Scientist: This site on an SMI1/KNR4 family protein from Streptomyces poses two chemical problems: satisfying the backbone hydrogen bonds of a strand edge, and covering greasy side chains bordered by charges.

The target is: MRRVISELMARRINEYLADPSGASAIPRIYPPASQQEISQLEATAGQLLDSYYREFLSVTDGMDGFYLSHCVLGCRNRSGGRGAGVLQFRDGTREDGTPADVGLPDDVMLFPVSVNRDVSQAIFMIDCPDVLPERIW

The starting minibinder is: GPLKFLFVDRDSGYKFPVKGGYFDSFIEAPLAVPILAEVEYLSNLAKGLKKEKKKKFKKIAKKVMKAKNSEEAEKYIKELKKIL

The two are predicted to dock like this:
């Protein structure tokens, strides 16, 4: 995990420096989350955290410039800014019927793990059976 | 494999669920999600291609799924965009 994150950071720095459009955020890592902080986040999520996400947080408590303007949300960056604003995005995603549109239960857990700069895109962790057996390929 | 993540884009209305372990060979699950969402989006655009280009697209799309890291996957995504 540490080597994967270091290699990703180097690439995101090079992409940031080469991109005049401003679409990419400046890459940043943070001090690692403790196992106690990760356990509290898991309790708040109401579900087991994905094993790779747990391992990621044990190396860096979130990341800026993870993919374009997306950040990875950690334990300490959820109380303000887009880390708090993504909760309204989640509520809107549930209210507009997105779970049903993609074949998920209406009561599926939606736990934010990534959000872009303007809170127009989000990535949610879910705990659901595979309902999409084949892709176009 | 069970679904692990859901990508949502409010502005386009695009939404894409992602399996856990889809990129277990090279990408951590959070990074796999935006890459898979982009492949699925491009795959929907590719439905309008002629048979020859659609076959080429499918072949390169499988390489994204087998990529060892996000750098290799992003390289193949650029190739997919050139076909469209």
């Amino acid at each position: 995990m540490r080597r994967v994150i270091s290699e990703l950071m180097a690439r995101r720095i090079n992409e940031y420096l080469a991109d005049p459009s401003g679409a990419s955020a400046i890459p940043r890592i943070y001090p690692p989350a403790s196992q106690q902080e990760i356990s509290q986040l898991e309790a708040t999520a109401g579900q087991l955290l994905d094993s790779y996400y747990r391992e990621f947080l044990s190396v860096t408590d979130g990341m800026d410039g993870f993919y374009l303007s997306h950040c990875v949300l950690g334990c300490r960056n959820r109380s303000g800014g887009r880390g708090a604003g993504v909760l309204q995005f989640r509520d809107g995603t549930r209210e507009d019927g997105t779970p049903a549109d993609v074949g998920l239960p209406d009561d599926v857990m939606l736990f934010p793990v990534s959000v872009n700069r303007d809170v127009s895109q989000a990535i949610f962790m879910i705990d659901c059976p595979d309902v999409l057996p084949e892709r176009i390929w | 494999g069970p679904l692990k993540f859901l990508f949502v884009d409010r502005d386009s209305g695009y939404k894409f669920p992602v399996k856990g372990g889809y990129f277990d060979s090279f990408i951590e699950a959070p990074l796999a999600v935006p890459i898979l969402a982009e492949v699925e989006y491009l795959s929907n655009l590719a439905k309008g291609l002629k048979k020859e280009k659609k076959k080429k697209f499918k072949k390169i799309a499988k390489k994204v799924m087998k990529a060892k890291n996000s750098e290799e996957a992003e390289k193949y995504i650029k190739e997919l965009k050139k076909i469209l």

Colleague: Structures and binding outcomes here are all computed, not measured. The binder's first strand pairs with target residues A122 to C128, and its first helix lies against target F66, Y67 and I123. Each trial is compared with the baseline, the best design so far.

Scientist: Do S to D at position 25 and A to G at position 32 improve binding?

Colleague: No, a predicted regression. Neither position holds a steady contact before or after, but the binder shifts. Glycine may destabilize its first helix.

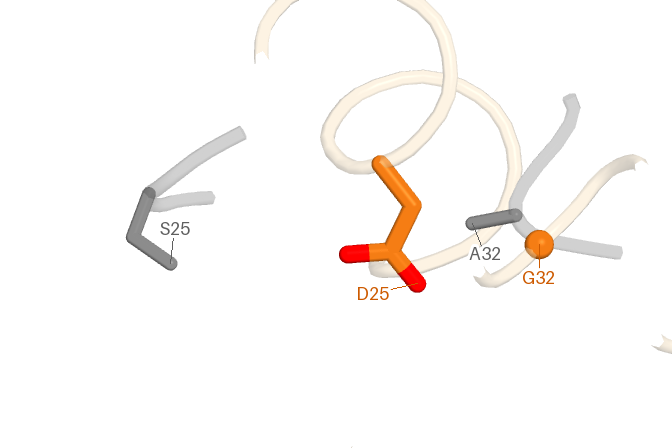
Positions 25 and 32 have no target residue close enough to draw; close-ups show old side chains gray, new ones orange and target residues blue. Only one of the repeated predictions is pictured each time, with dashes for its possible hydrogen bonds; a bond that most other predictions lack is treated as absent in the text.

Scientist: Tighter or looser after G to Y at position 20 and I to V at position 77?

Colleague: Looser, in the prediction. The tyrosine gains contacts with target D50 and Y52, while the valine only grazes target Y67. These contacts don't explain the loss.

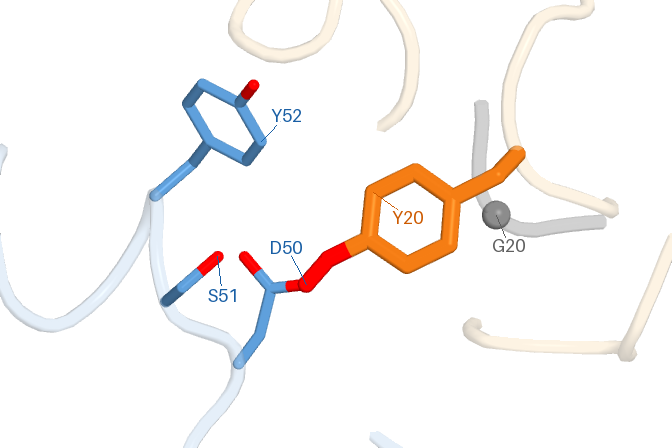
G to Y at position 20, with target D50, S51 and Y52.

Scientist: With K to R at position 15 and F to Y at position 57, does it bind more tightly?

Colleague: No, predicted binding is weaker. The arginine trades lysine's salt bridge with target D101 for one with D96 and leaves target V102, perhaps a poorer fit. Position 57 stays off the interface.

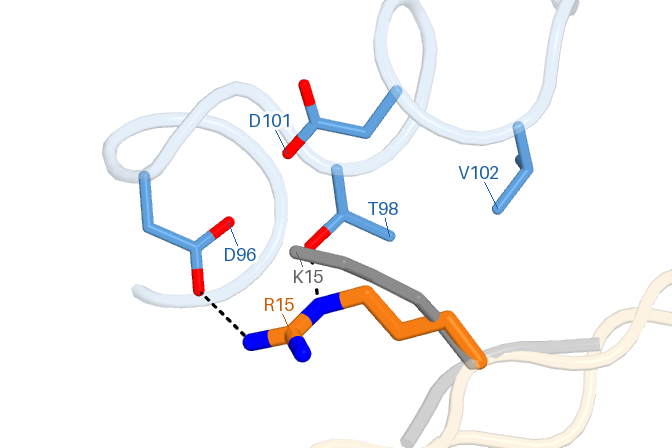
K to R at position 15, with target D96, T98, D101 and V102.

Scientist: Are S to E at position 70 and E to D at position 71 an improvement?

Colleague: No, a computed regression. Binder E70 forms salt bridges with target R11 and R12 but approaches the like-charged E15. The shorter binder D71 loses target R11, and binder E74 loses R12, so the gains may be offset.

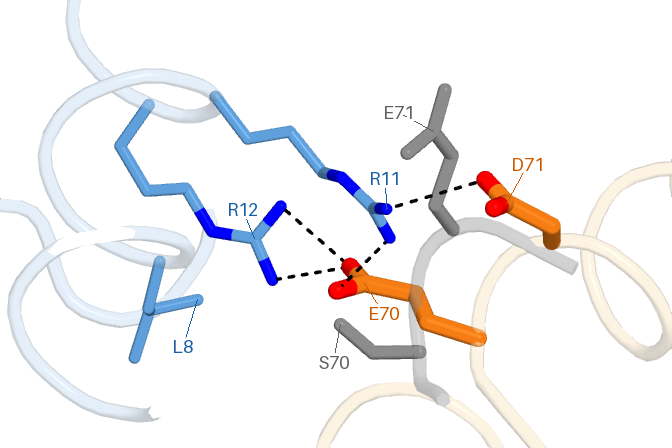
The edits at positions 70 and 71, with target L8, R11 and R12.

Scientist: Tighter or looser with L to F at position 3 and R to F at position 10?

Colleague: Looser, as modelled. Binder F3 reaches target L132 and P133 but drops the backbone bond to C128. Binder F10 still covers target F89 but loses arginine's bond to the V119 backbone. Lost hydrogen bonds may outweigh the packing.

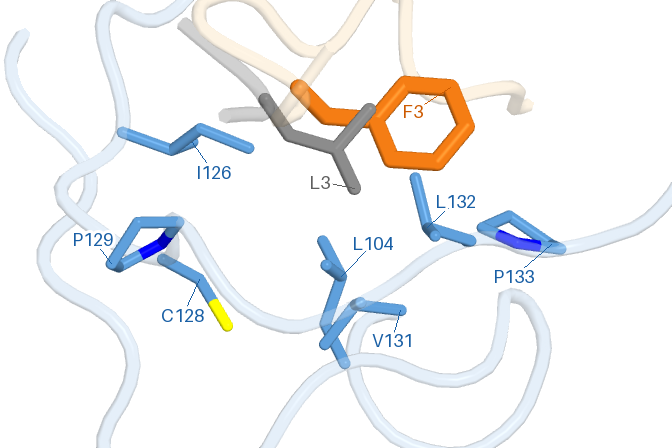
L to F at position 3, with target C128, V131, L132 and P133.

Scientist: Do F to L at position 5 and P to A at position 17 tighten binding?

Colleague: No, it is predicted to weaken. The phenylalanine touches target D50, V113, I123 and M125, whereas leucine keeps only I123. The alanine adds target L104, apparently too little compensation.

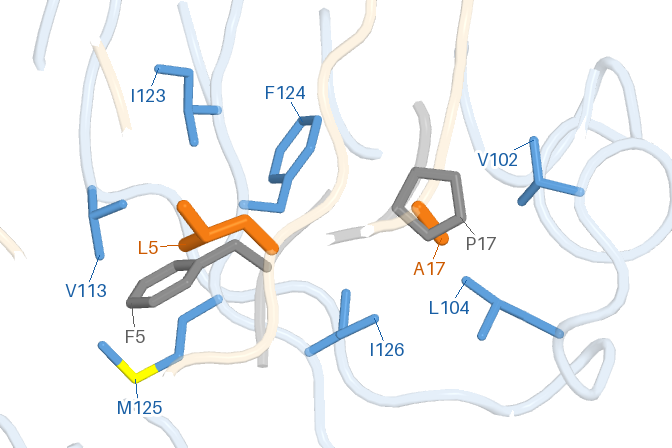
The edits at positions 5 and 17, with target V102, L104, V113, I123 and M125.

Scientist: Any improvement from F to Y at position 16 and S to G at position 43?

Colleague: No, the prediction is a regression. Either ring merely brushes target R135. Glycine gives up serine's contact with target I136 and may loosen the helix. The starting design remains the baseline.

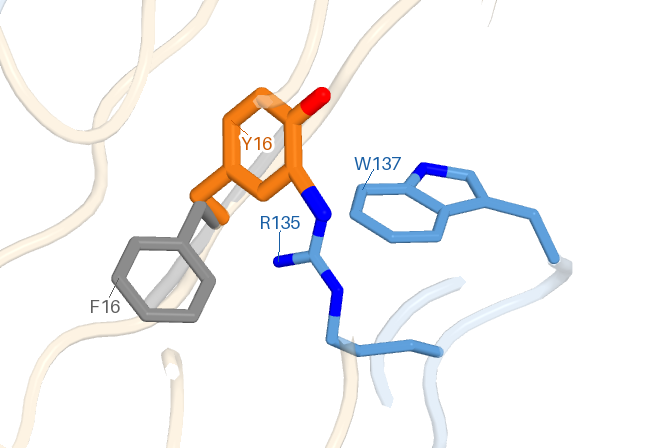
F to Y at position 16, with target R135 and W137.

Scientist: Tighter or looser after G to S at position 21 and P to L at position 34?

Colleague: Far tighter, by prediction, and this becomes the baseline. The serine adds a hydrogen bond to target E134. Leucine keeps proline's contacts with target Y67 and I123, adds F66 and H70, and restores a backbone NH to the helix. The binder also repositions, and either edit could be responsible.

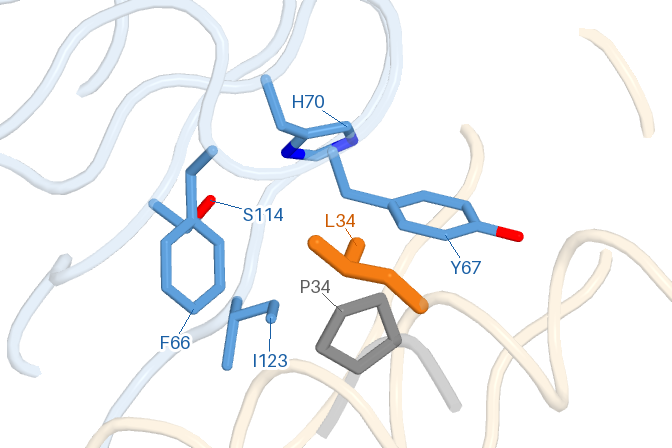
P to L at position 34, with target F66, Y67, H70 and I123.

Scientist: Does it bind more tightly with K to R at position 4 and D to S at position 9?

Colleague: No, modelled binding is weaker. Arginine pairs with target D50 instead of D130 and loses lysine's bond to the C128 backbone. Serine preserves the contacts with target Q121, so I suspect position 4.

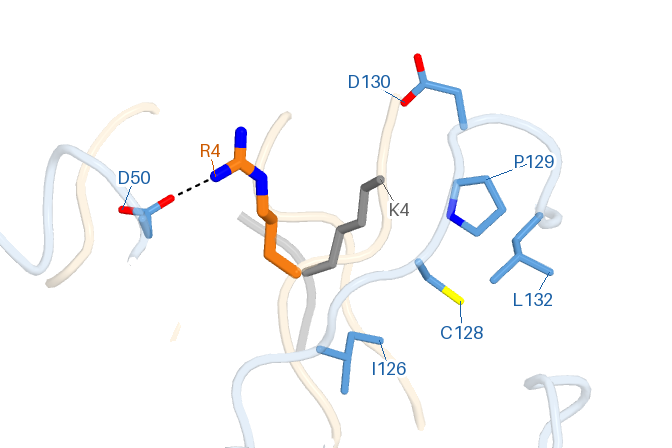
K to R at position 4, with target D50, I126, C128 and D130.

Scientist: Do I to M at position 27 and S to D at position 70 represent an improvement?

Colleague: No, a large predicted regression. The binder shifts, and methionine meets target R11 instead of isoleucine's hydrophobic partners V4, L8 and F56. Aspartate loses serine's hydrogen bond to target R11, despite its complementary charge.

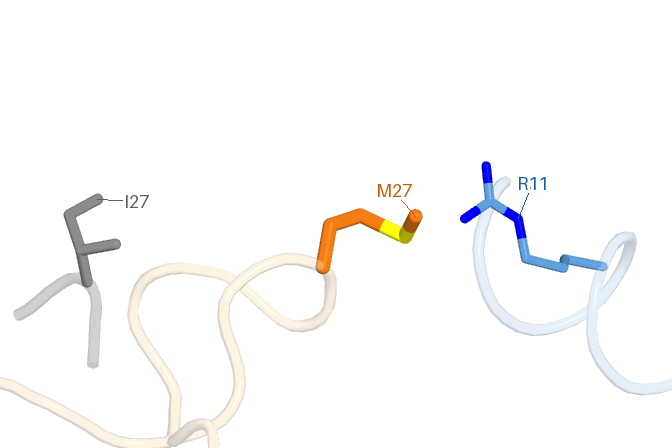
I to M at position 27, with target R11 and the old binder laid onto the new pose.

Scientist: Tighter or looser with L to Y at position 6 and I to M at position 27?

Colleague: Much looser, computationally. Tyrosine keeps target L104 and F124 and adds neighbors, including a bond to the T98 backbone. This time methionine retains the hydrophobic patch. Binder K4 loses its bond to target C128, but the contacts hardly explain so large a drop.

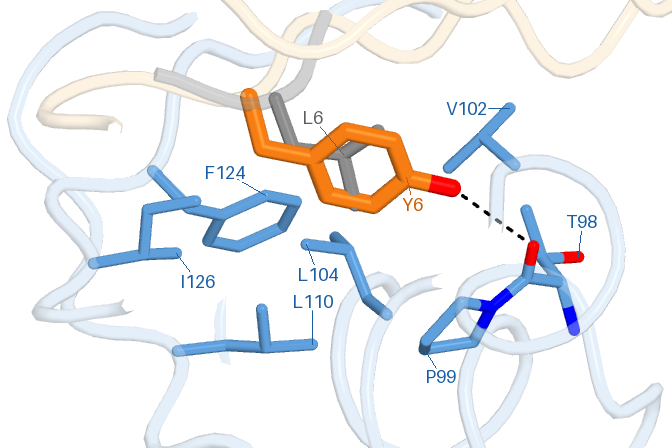
L to Y at position 6, with target T98, V102, L104 and F124.

Scientist: Is binding tighter after F to Y at position 5 and I to V at position 27?

Colleague: No, it is expected to be weaker. Tyrosine keeps the same target partners, though its hydroxyl may suit that greasy spot poorly. The smaller valine holds target V4 and F56 but loses L8.

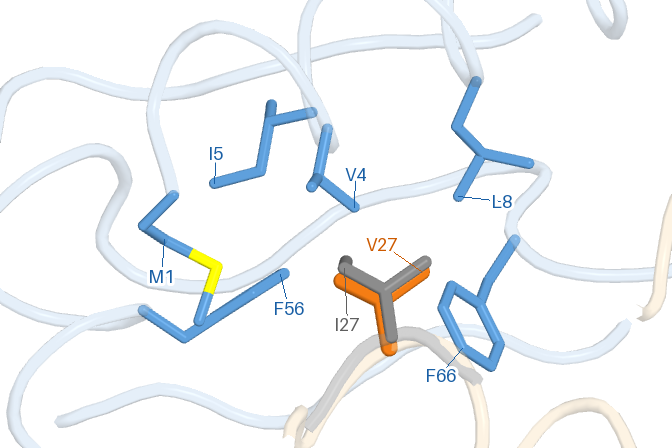
I to V at position 27, with target V4, L8 and F56.

Scientist: Does F to L at position 26, with L to R at position 31, improve matters?

Colleague: No, a large regression is predicted. Phenylalanine spans target Y52, Y53, F56, V72 and V113, while leucine keeps only Y52. Arginine abandons target F66 and Y67 and sits near the positive R11. Lost packing and repulsion could both contribute.

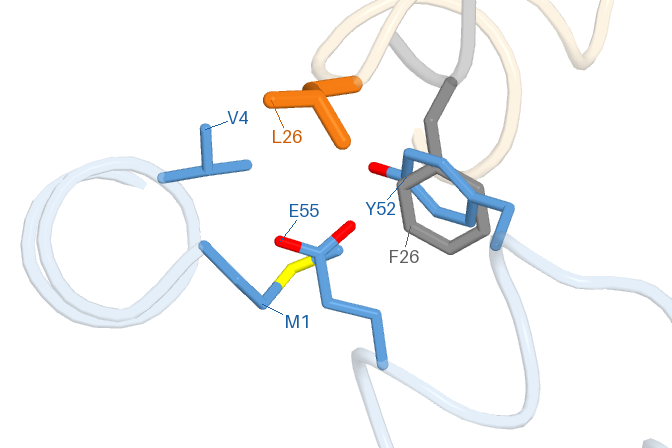
F to L at position 26, with target V4 and Y52 and the old binder laid onto the new pose.

Scientist: Tighter or looser after G to Y at position 20 and P to M at position 30?

Colleague: Tighter, as computed, giving a new baseline. Tyrosine now rests against target R135. Methionine extends proline's contact with target F66 to V113 and I123, plausibly filling hydrophobic space. The tyrosine appeared earlier in a losing pair, but on another baseline, so credit remains uncertain.

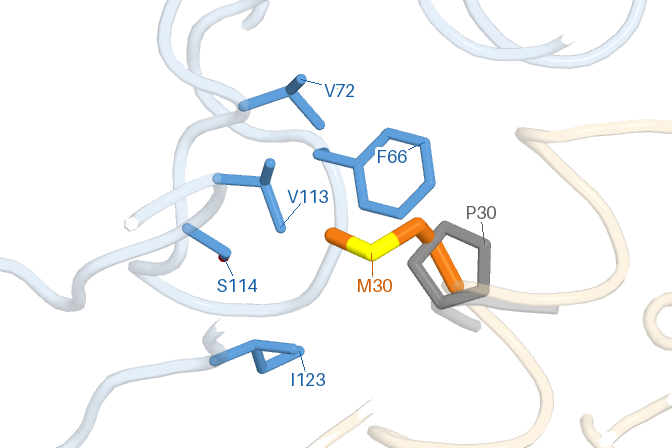
P to M at position 30, with target F66, V113 and I123.

Scientist: Do F to V at position 7 and L to W at position 36 strengthen binding?

Colleague: No, predicted binding is weaker. Valine keeps target Q121 and adds I123, while tryptophan exchanges target W137 for I136. Binder F5 and L6 each lose a hydrophobic partner, which may matter more.

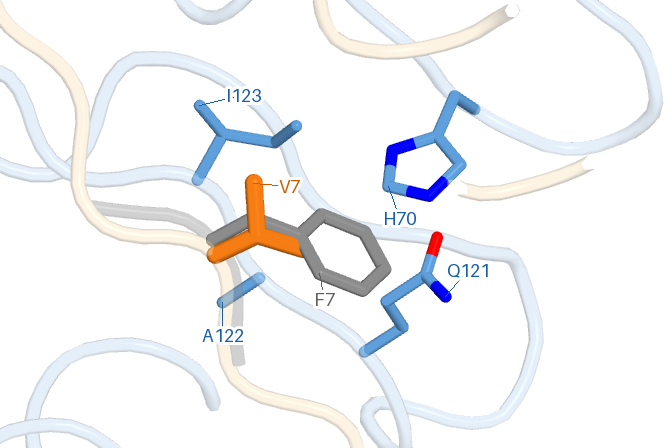
F to V at position 7, with target H70, Q121 and I123.

Scientist: Are K to T at position 4 and L to K at position 34 an improvement?

Colleague: No, neither better nor worse in the prediction, so the baseline stays. Threonine loses the salt bridge to target D130 but nestles against I126, P129 and L132. Lysine keeps target Y67 and H70 while losing F66 and I123. Gains and losses may cancel.

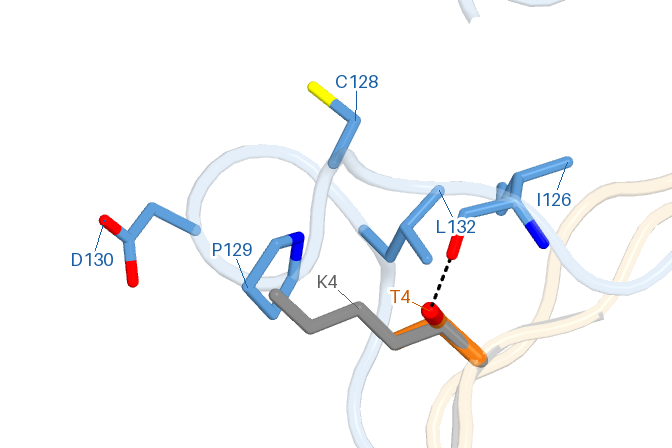
K to T at position 4, with target I126, P129, D130 and L132.

Scientist: Tighter or looser with L to A at position 36 and E to D at position 38?

Colleague: Neither, really, as modelled, and the baseline stands. Aspartate preserves the hydrogen bond to target Y67. Alanine gives up target W137, suggesting that contact contributes little.

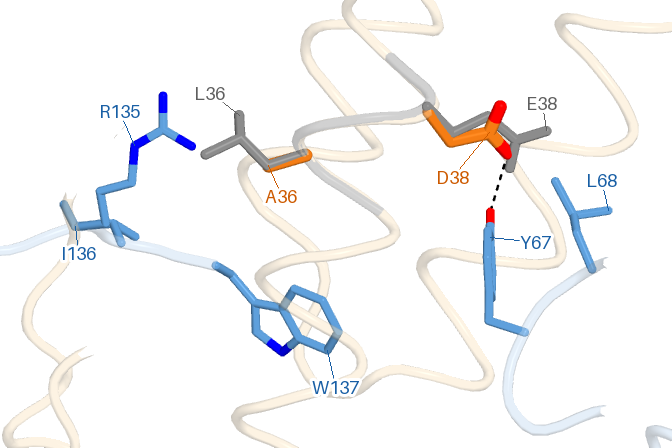
The edits at positions 36 and 38, with target Y67, R135 and W137.

Scientist: Which design is best overall?

Colleague: The one carrying Y20, S21, M30 and L34, predicted to bind far better than the start: GPLKFLFVDRDSGYKFPVKYSYFDSFIEAMLAVLILAEVEYLSNLAKGLKKEKKKKFKKIAKKVMKAKNSEEAEKYIKELKKIL

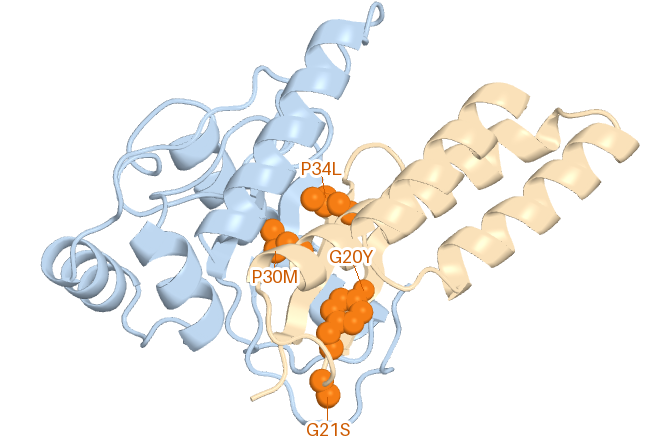
The final complex, with the target pale blue, the binder pale orange and side chains that differ from the start as orange spheres.

Scientist: So what does this target want?

Colleague: With the caution that every edit came paired, the predictions favor a strand that bonds to the target's backbone through binder positions 4, 6, 8 and 10, keeping phenylalanine at 5 and leucine at 6. They favor hydrophobic helix residues, binder F26, I27, M30 and L31, over the patch around target F56, F66 and I123, with leucine or possibly lysine at 34. At the rim, they favor binder K15 beside target D101, S21 beside E134 and a small acid or glutamate at 38 beside Y67. They disfavor shrinking binder F5 or F26, replacing I27, arginine at 31, new helical glycines and acids at 70. Extra contacts alone don't ensure better predicted binding.